# A nanobody against a DUF4406 domain-containing protein

The starting design was a 125-residue nanobody that met its target mainly through CDR3. The target was a DUF4406 domain-containing protein, possibly just one domain of it. All structures and effects on binding described here were computed, not measured.

Target sequence: MKIYLSGPISGIENYKENFAAAEREAREKLSDWEPEIFNPANIILPKDATHEDYMKICMQKLADCDTIYMLNGWQESRGACREYGYALGRQMAIFHQPKPEKDKTFAERVMDKLKRIYEEDSK

Starting nanobody: QVQLVESGGGSVQAGGSLRLSCAASGTTSDIYSMGWFRQAPGKEREGVAALNVEFGQTYYADSVKGRFTVSLDNAKNTVYLQMNSLKPEDTALYYCAAGNFYGPGMLVASFYDYWGQGTQVTVSA

This is the structural model for those sequences.
């Protein structure tokens, strides 16, 4: 199993920590498959490399993977959206990082609470 | 966290039908896939049927194609398994599962994060 981590990098101060956490999560979840994980946050490029050079390397590595792991916030990243579209087109296995409880909207949190209360009372 | 509660199991004669239900509760916005697995005594757990929650694509084991139908009621966060033309070899403990993935491996048990307690289906000759 070859896993590509996909998520926001540009404009994110702690992106390396986000990708490192996602790498640990994916490795633990899928440990029975002995996954090889490509972490694009760890790519080292020459000083004169462009954003396009970076994305080209990432797409080449993605093409070598059979699985993609989508980090939270990927929908707001053009690069991650491009990678997601590629994974859909190749019918790759697509995993989504679980949302933290605090990242849900107020309405979502209220609805989840009401659903739990209602179902418990309906026993 | 997600809780899954199965119902609808029971005993039936060969050729009969049963409908299993699995109600999902908790943080259901994290669910991208739901599926049914089964385990007969002395055998490994095997995938039976699954669906992609977002796009509605369905997946079936070859042994159940044309006999079993998986469906989803989004309003109730409930997945169903309609089992028709039941055979004695369908006898097993049936589990509902939910995961945060889709694509290849929809019938692979190790990809699923959340599991119900199981419901027994017994098909007599």
């Amino acid at each position: 199993m070859k896993i590509y981590l996909s998520g926001p990098i540009s404009g994110i101060e702690n992106y390396k920590e986000n990708f490192a956490a996602a790498e640990r999560e994916a490795r633990e979840k899928l440990s029975d498959w002995e996954p090889e994980i490509f972490n694009p946050a760890n790519i080292i490029l020459p000083k004169d490399a462009t954003h396009e050079d970076y994305m080209k390397i990432c797409m080449q590595k993605l093409a070598d993977c059979d699985t993609i792991y989508m980090l939270n916030g990927w929908q707001e990243s053009r690069g991650a959206c491009r990678e997601y579209g590629y994974a859909l087109g190749r019918q790759m296995a697509i995993f989504h990082q679980p949302k933290p409880e605090k990242d849900k909207t107020f309405a979502e949190r209220v609805m989840d609470k009401l659903k739990r209360i209602y179902e418990e009372d309906s026993k | 966290q997600v809780q899954l509660v199965e119902s609808g199991g029971g005993s039936v004669q060969a050729g009969g039908s049963l409908r299993l239900s699995c109600a999902a509760s908790g943080t259901t916005s994290d669910i991208y896939s739901m599926g049914w697995f089964r385990q007969a005594p002395g055998k490994e757990r095997e995938g039976v049927a699954a669906l992609n929650v977002e796009f509605g694509q369905t997946y079936y084991a070859d042994s159940v194609k044309g006999r079993f139908t998986v469906s989803l009621d989004n309003a109730k966060n409930t997945v169903y398994l309609q089992m028709n033309s039941l055979k004695p070899e369908d006898t097993a403990l049936y589990y509902c599962a939910a995961g945060n993935f889709y694509g290849p491996g929809m019938l692979v048990a190790s990809f699923y994060d959340y599991w119900g307690q199981g419901t027994q289906v017994t098909v007599s000759a």

Numbering runs sequentially along each chain, without an antibody scheme. Binder Asn100 and Tyr102 made backbone hydrogen bonds to His96 and Ile94 on a target strand, while binder Phe101 rested against Phe95 between them. Binder Val108, Ser110 and Phe111 gathered around the target's helical Trp33, and binder Asp113 paired with target Lys29. From CDR1, Tyr32 touched target His96 and Asp30 reached the backbone of target Lys99.

Each design below carried one or more swaps in the nanobody and was compared with the working design, the best up to that point.

## 1. Gly26Leu

Gly26Leu, in CDR1, left predicted binding essentially unchanged. Glycine had no lasting target contact, whereas leucine leaned against target Arg116. This peripheral touch apparently added little, and glycine stayed.

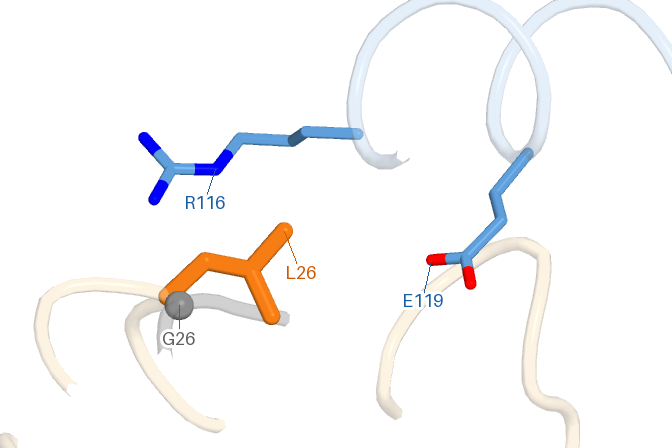
Gly26Leu with target Arg116 and Glu119; in close-ups, old side chains are gray, new ones orange and target residues blue. Here and below, any dashes link polar atoms that lie close in one sampled model; some don't hold up in repeat predictions, and the text doesn't count them.

## 2. Phe101Tyr

Phe101Tyr, in CDR3, was expected to hurt and was dropped. Phenylalanine had lain against target Phe95, but with tyrosine the model could not place the nanobody reliably. The added hydroxyl may have been hard to accommodate in a close, nonpolar fit.

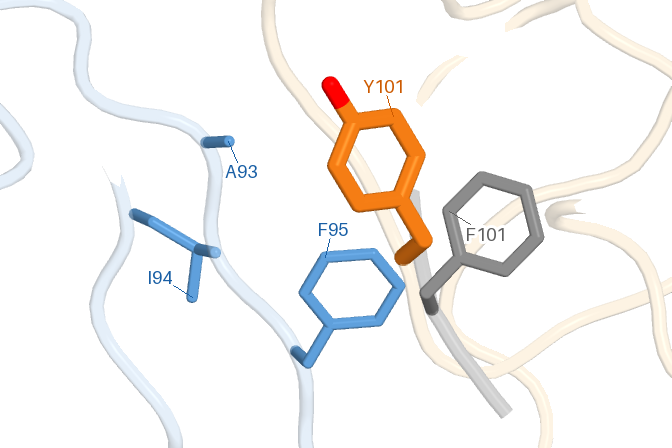
Phe101Tyr with target Ala93, Ile94 and Phe95.

## 3. Thr28Ala, Tyr102Arg and Asp113Gly

With Thr28Ala in CDR1 and Tyr102Arg and Asp113Gly in CDR3, the nanobody was less likely to bind, by the model. No dependable arrangement emerged, and the swaps were discarded. Thr28 had no regular partner, but Tyr102 had hydrogen-bonded to target Tyr84 and covered Leu88 and Ile94, and Asp113 had formed the salt bridge to Lys29. Losing the ring, the charge or both could explain the result.

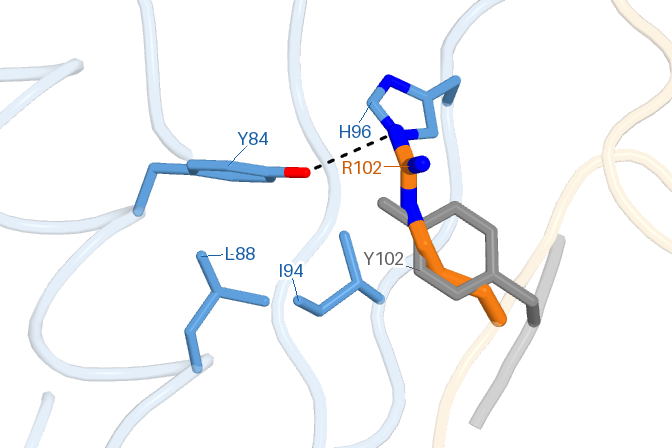
Tyr102Arg with target Tyr84, Leu88, Ile94 and His96.

## 4. Thr27Glu

Predicted binding was about the same after Thr27Glu in CDR1, so threonine remained. Glutamate formed a salt bridge with target Lys104, where threonine had no consistent contact. Exposed charge pairs often gain little over their interactions with water, which may have applied here.

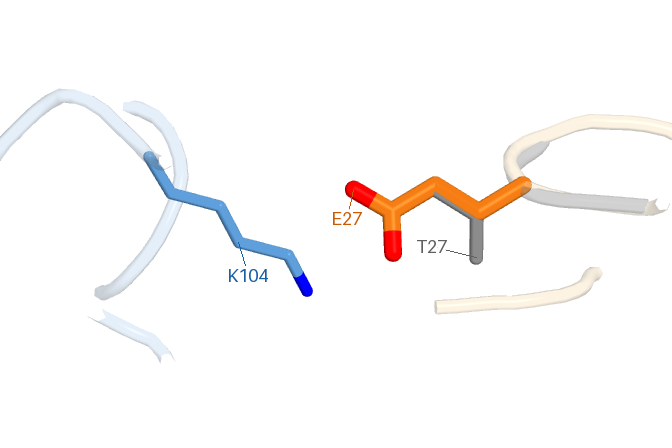
Thr27Glu with target Lys104, the old binder laid onto the new pose.

## 5. Asn100His and Phe101Leu

The CDR3 swaps Asn100His and Phe101Leu sharply reduced predicted binding and were rejected. Asn100 had hydrogen-bonded to the backbone of target His96, beside Phe101's contact with Phe95. The variant's placement was uncertain. Together the swaps probably disturbed the fit along the strand, though their shares could not be separated.

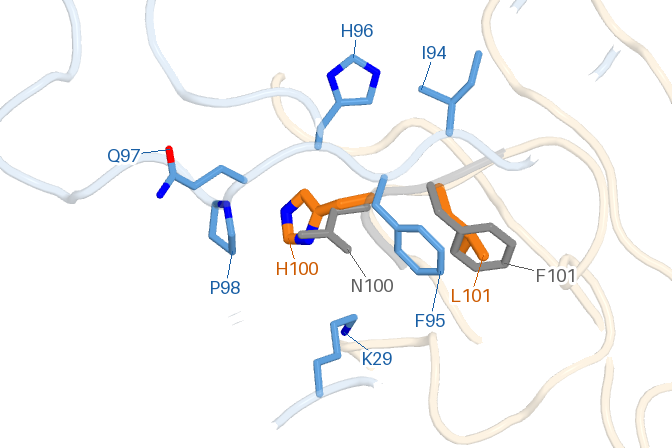
Asn100His and Phe101Leu with target Lys29 and Ile94 through Pro98.

## 6. Tyr32His and Val108Phe

Tyr32His in CDR1 and Val108Phe in CDR3 were together expected neither to help nor to hurt. Histidine still met target His96, and phenylalanine still met Trp33. Both positions seemed to allow some change in size, but neither swap was kept.

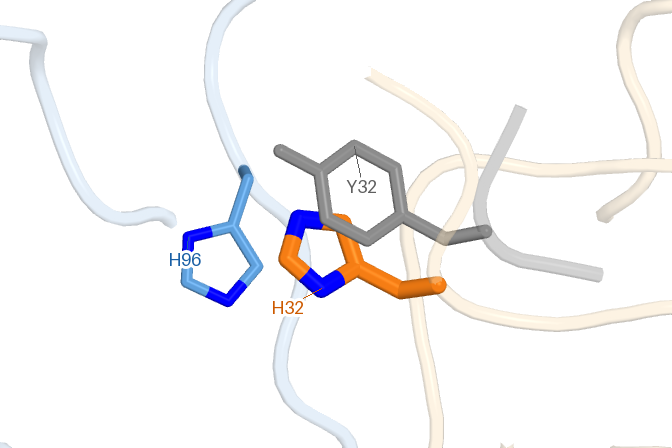
Tyr32His with target His96.

## 7. Val53Thr and Phe111Leu

Combining Val53Thr in CDR2 with Phe111Leu in CDR3 improved predicted binding, giving a new working design. Position 53 had no persistent contact before or after. Phe111 had touched target Met1, Leu30, Trp33 and Phe95 and made a backbone hydrogen bond to Lys29; leucine retained only Trp33.

Binder Asn100 gained a hydrogen bond to target Lys29, while Tyr102 left target Leu88 and Ser110 lost its hydrogen bond to Trp33. The smaller side chain may have let CDR3 settle differently, but neither swap was tested alone.

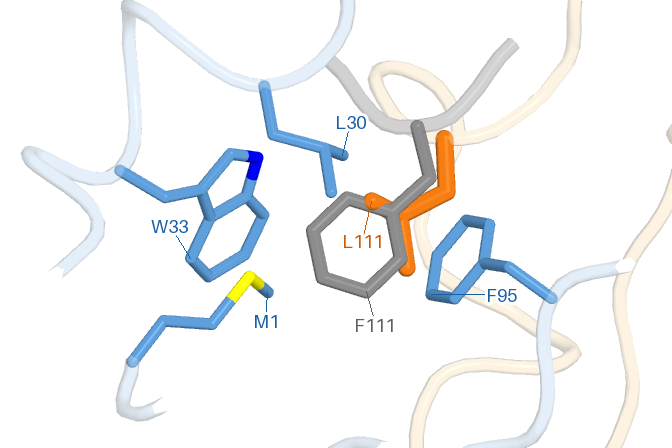
Phe111Leu with target Met1, Leu30, Trp33 and Phe95.

## 8. Asn52Asp

Asn52Asp, in CDR2, made the nanobody more likely to bind, by the model, and was carried forward. Neither residue engaged the target consistently. However, binder Tyr102 now lay against target His96 and hydrogen-bonded to it, while binder Thr27 lost a touch with target Lys104. The effect was presumably indirect, perhaps through loop positioning.

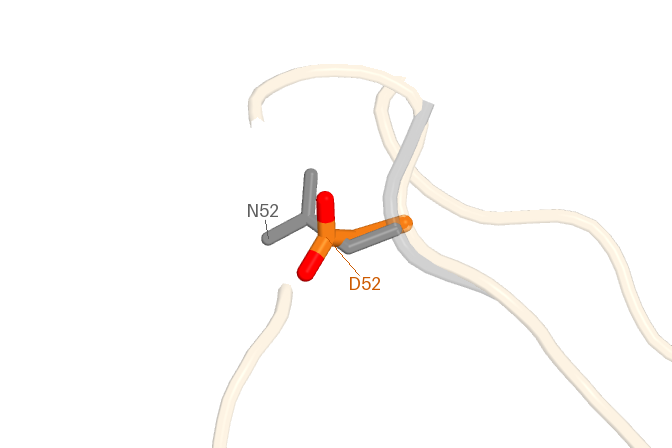
Asn52Asp, with the old binder laid onto the new pose and no target residue close enough to draw.

## 9. Leu111Ile

Leu111Ile, in CDR3, made no appreciable difference to predicted binding. Both isomers rested against target Trp33, suggesting that the branch point mattered little. The working design kept leucine.

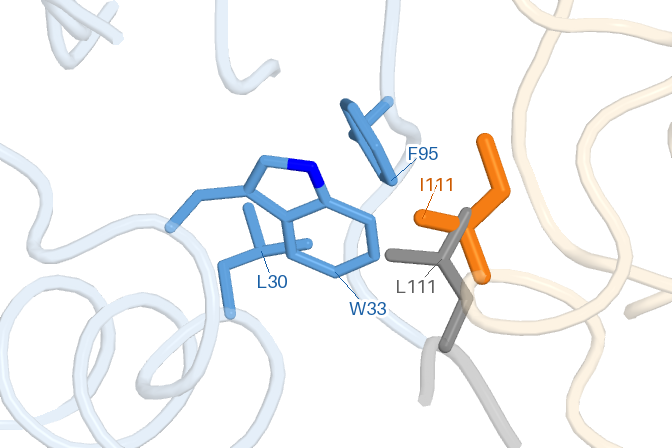
Leu111Ile with target Leu30, Trp33 and Phe95.

## 10. Asp30Asn

The CDR1 swap Asp30Asn was expected to help, and it joined the working design. Asparagine preserved the hydrogen bond to the backbone of target Lys99 and added contact with Pro98. A neutral amide is cheaper to draw out of water than a carboxylate, which may have suited this close approach to the loop.

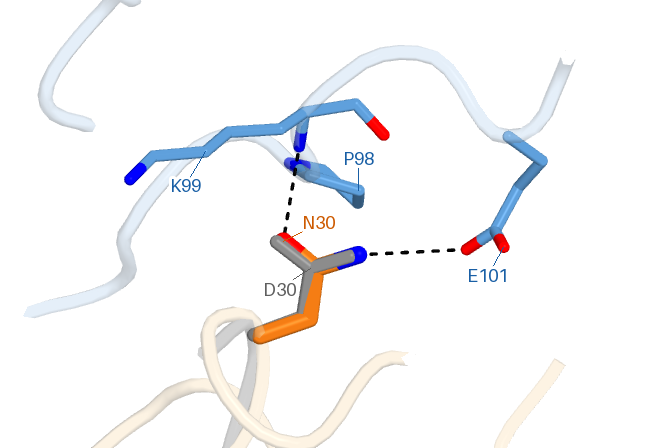
Asp30Asn with target Pro98, Lys99 and Glu101.

## 11. Thr28Ile and Ser110Ala

With Thr28Ile in CDR1 and Ser110Ala in CDR3, predicted binding held level, and neither was adopted. Position 28 still lacked a partner. Alanine sat against target Trp33, which serine had only grazed, but binder Val108 lost its contact with that ring. One small contact seemed to have replaced another.

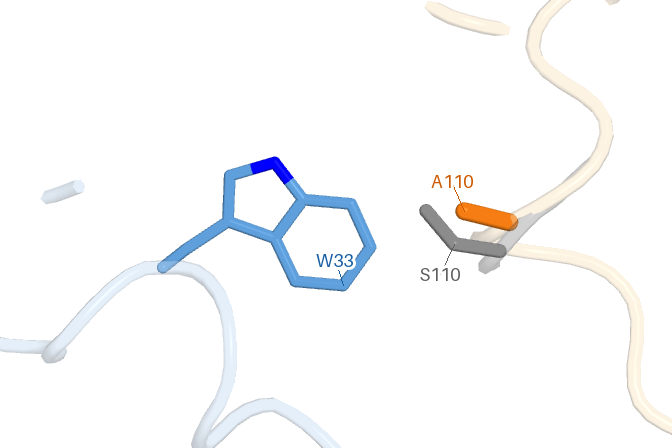
Ser110Ala with target Trp33.

## 12. Thr28Ile

On its own, Thr28Ile left predicted binding effectively unchanged. Neither side chain stayed in touch with the target, so the extra hydrophobic surface apparently had nothing to cover. Threonine was retained.

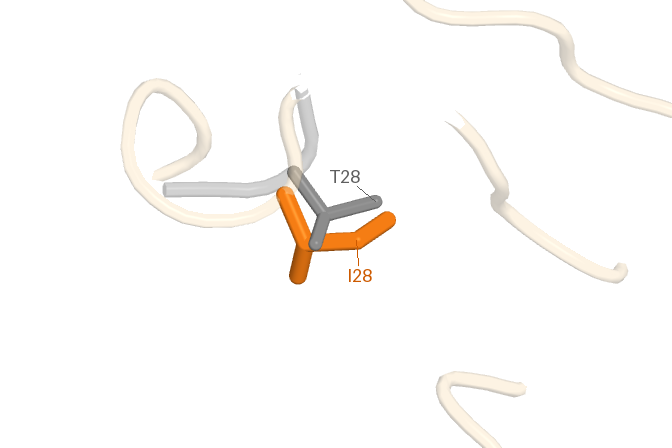
Thr28Ile, with no target residue close enough to draw.

## 13. Asn30Leu

Predicted binding fell with Asn30Leu in CDR1, and asparagine stayed. Leucine kept the contact with target Pro98 but lost the hydrogen bond to the Lys99 backbone. Since both aspartate and asparagine had made that bond, a polar tip appeared to matter here.

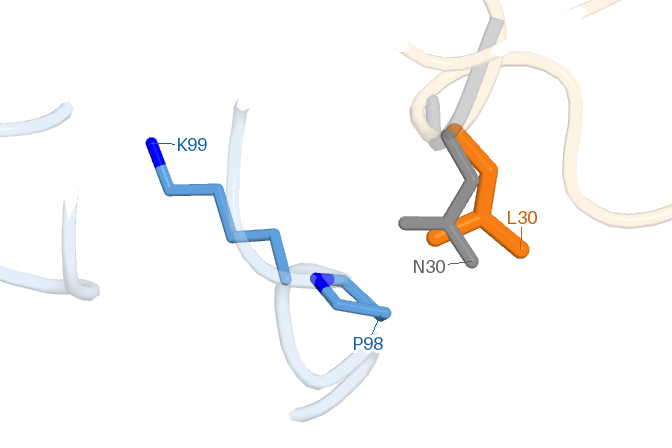
Asn30Leu with target Pro98 and Lys99, the old binder laid onto the new pose.

## 14. Ser29Asn, Asn30Thr and Phe55Ile

Ser29Asn and Asn30Thr in CDR1, with Phe55Ile in CDR2, were expected to hurt greatly and were set aside. Position 29 still skimmed target Lys99, and now Asp103 as well. Thr30 only brushed Lys99, giving up the hydrogen bond and the Pro98 contact, and Ile55 lost phenylalanine's contact with target Leu88. These losses plausibly outweighed a new contact between binder Leu111 and target Phe95.

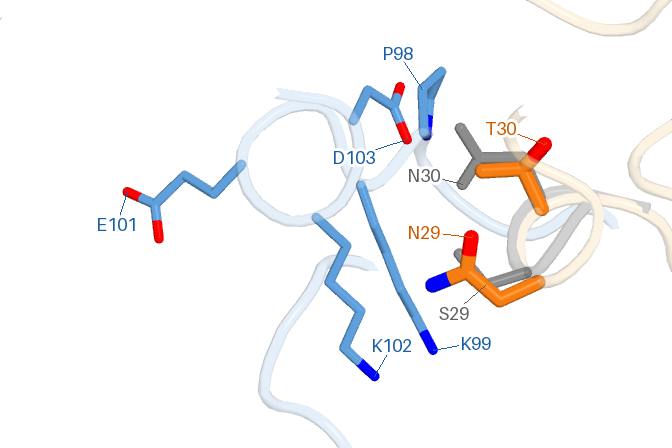
Ser29Asn and Asn30Thr with target Pro98, Lys99, Glu101, Lys102 and Asp103.

## 15. Tyr32Glu

After Tyr32Glu in CDR1, the nanobody was far less likely to bind, by the model, so tyrosine remained. Its ring had lain against target His96, and with glutamate no trustworthy complex emerged. Given that histidine had been tolerated in design 6, the site probably favored a ring over a flexible acid.

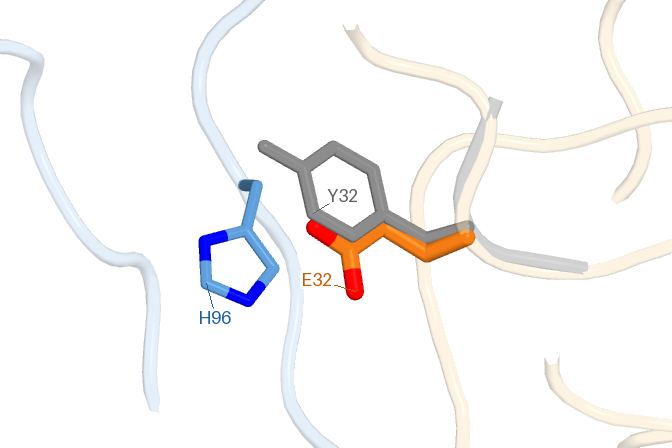
Tyr32Glu with target His96, the variant laid onto the earlier design's pose.

## 16. Thr28Ile and Val108Thr

Thr28Ile in CDR1 and Val108Thr in CDR3 produced no clear change in predicted binding, and the working design stood. Ile28 again found no partner. Threonine, shaped much like valine, maintained the contact with target Trp33, suggesting room for a hydroxyl there.

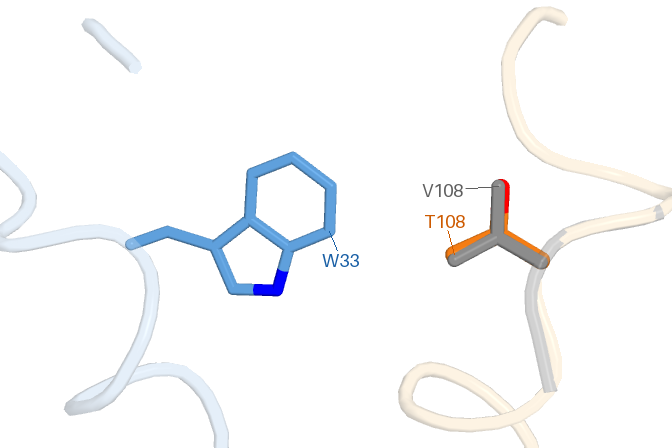
Val108Thr with target Trp33, the old binder laid onto the new pose.

## 17. Ser110Gln, Leu111Val and Asp113Glu

The CDR3 swaps Ser110Gln, Leu111Val and Asp113Glu reduced predicted binding and were not kept. Gln110 met target Trp33 more fully than serine had, Val111 still touched it, and Glu113 preserved the salt bridge to Lys29. The contacts offered no clear explanation for the decline.

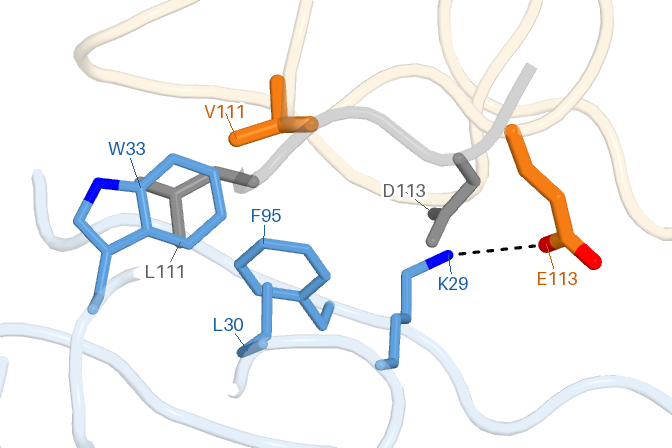
Leu111Val and Asp113Glu with target Lys29, Leu30, Trp33 and Phe95.

## 18. Ser29Gln, Gln57Arg and Val108Thr

Ser29Gln in CDR1, Gln57Arg in CDR2 and Val108Thr in CDR3 together improved predicted binding and entered the working design. Gln29 lightly touched target Pro100 as well as Lys99, position 57 had no sustained contact either way, and Thr108 stayed against Trp33. Val108Thr had seemed neutral in design 16, which hinted at the other swaps, but these small contact changes did not account for the gain.

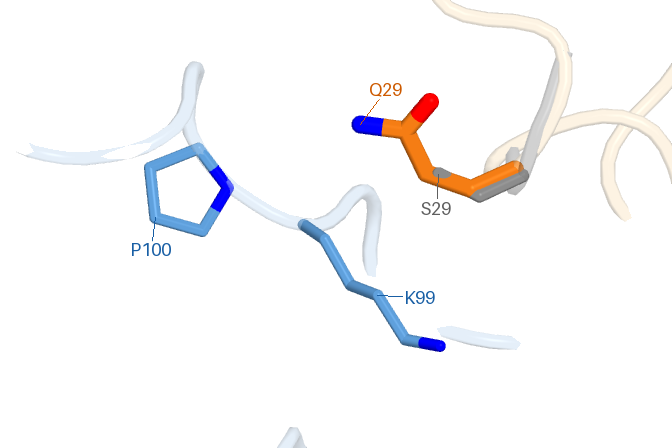
Ser29Gln with target Lys99 and Pro100.

## The final design

Design 18 was the best overall, with a confidently modelled interface and predicted binding greatly improved over the start. It carried Ser29Gln, Asp30Asn, Asn52Asp, Val53Thr, Gln57Arg, Val108Thr and Phe111Leu.

Final nanobody: QVQLVESGGGSVQAGGSLRLSCAASGTTQNIYSMGWFRQAPGKEREGVAALDTEFGRTYYADSVKGRFTVSLDNAKNTVYLQMNSLKPEDTALYYCAAGNFYGPGMLTASLYDYWGQGTQVTVSA

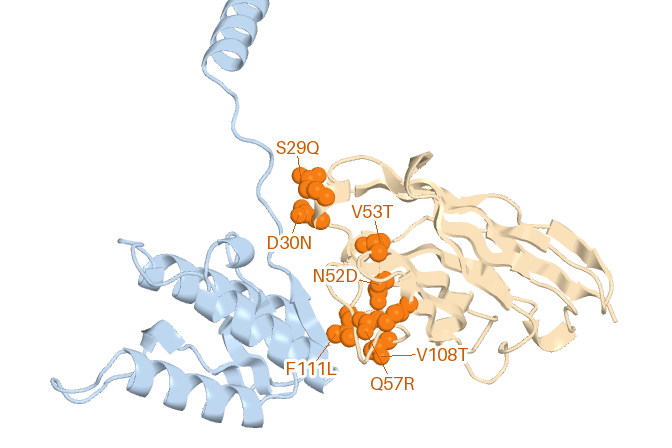
The final complex, with the target pale blue, the binder pale orange and side chains that differ from the start as orange spheres.

## What this target wants from a binder

The predictions favor a CDR3 that hydrogen-bonds along the target strand at Ile94 and His96. Binder Asn100 supplies an amide, Phe101 a nonpolar ring against Phe95, and Tyr102 a ring and hydroxyl that reach Tyr84 and His96. Every design that altered one of them fared worse, although only position 101 was changed alone. Beside them, binder Pro104 covers target Gln91 through Ala93, and Phe55 covers Leu88.

In CDR1, the model prefers a ring at position 32 against target His96, and asparagine at 30 for Pro98 and the Lys99 backbone. Target Trp33 accepts varied side chains at binder position 108 and leucine or isoleucine at 111, while Asp113 provides the counter-charge for target Lys29. Aspartate at binder position 52 is also favored, apparently indirectly.

The predictions argue against a hydroxyl on the ring at binder position 101, glutamate at 32 and loss of the hydrogen bond at 30. They offer little reward for added bulk or charge at positions 26 to 28, even where it creates a new contact.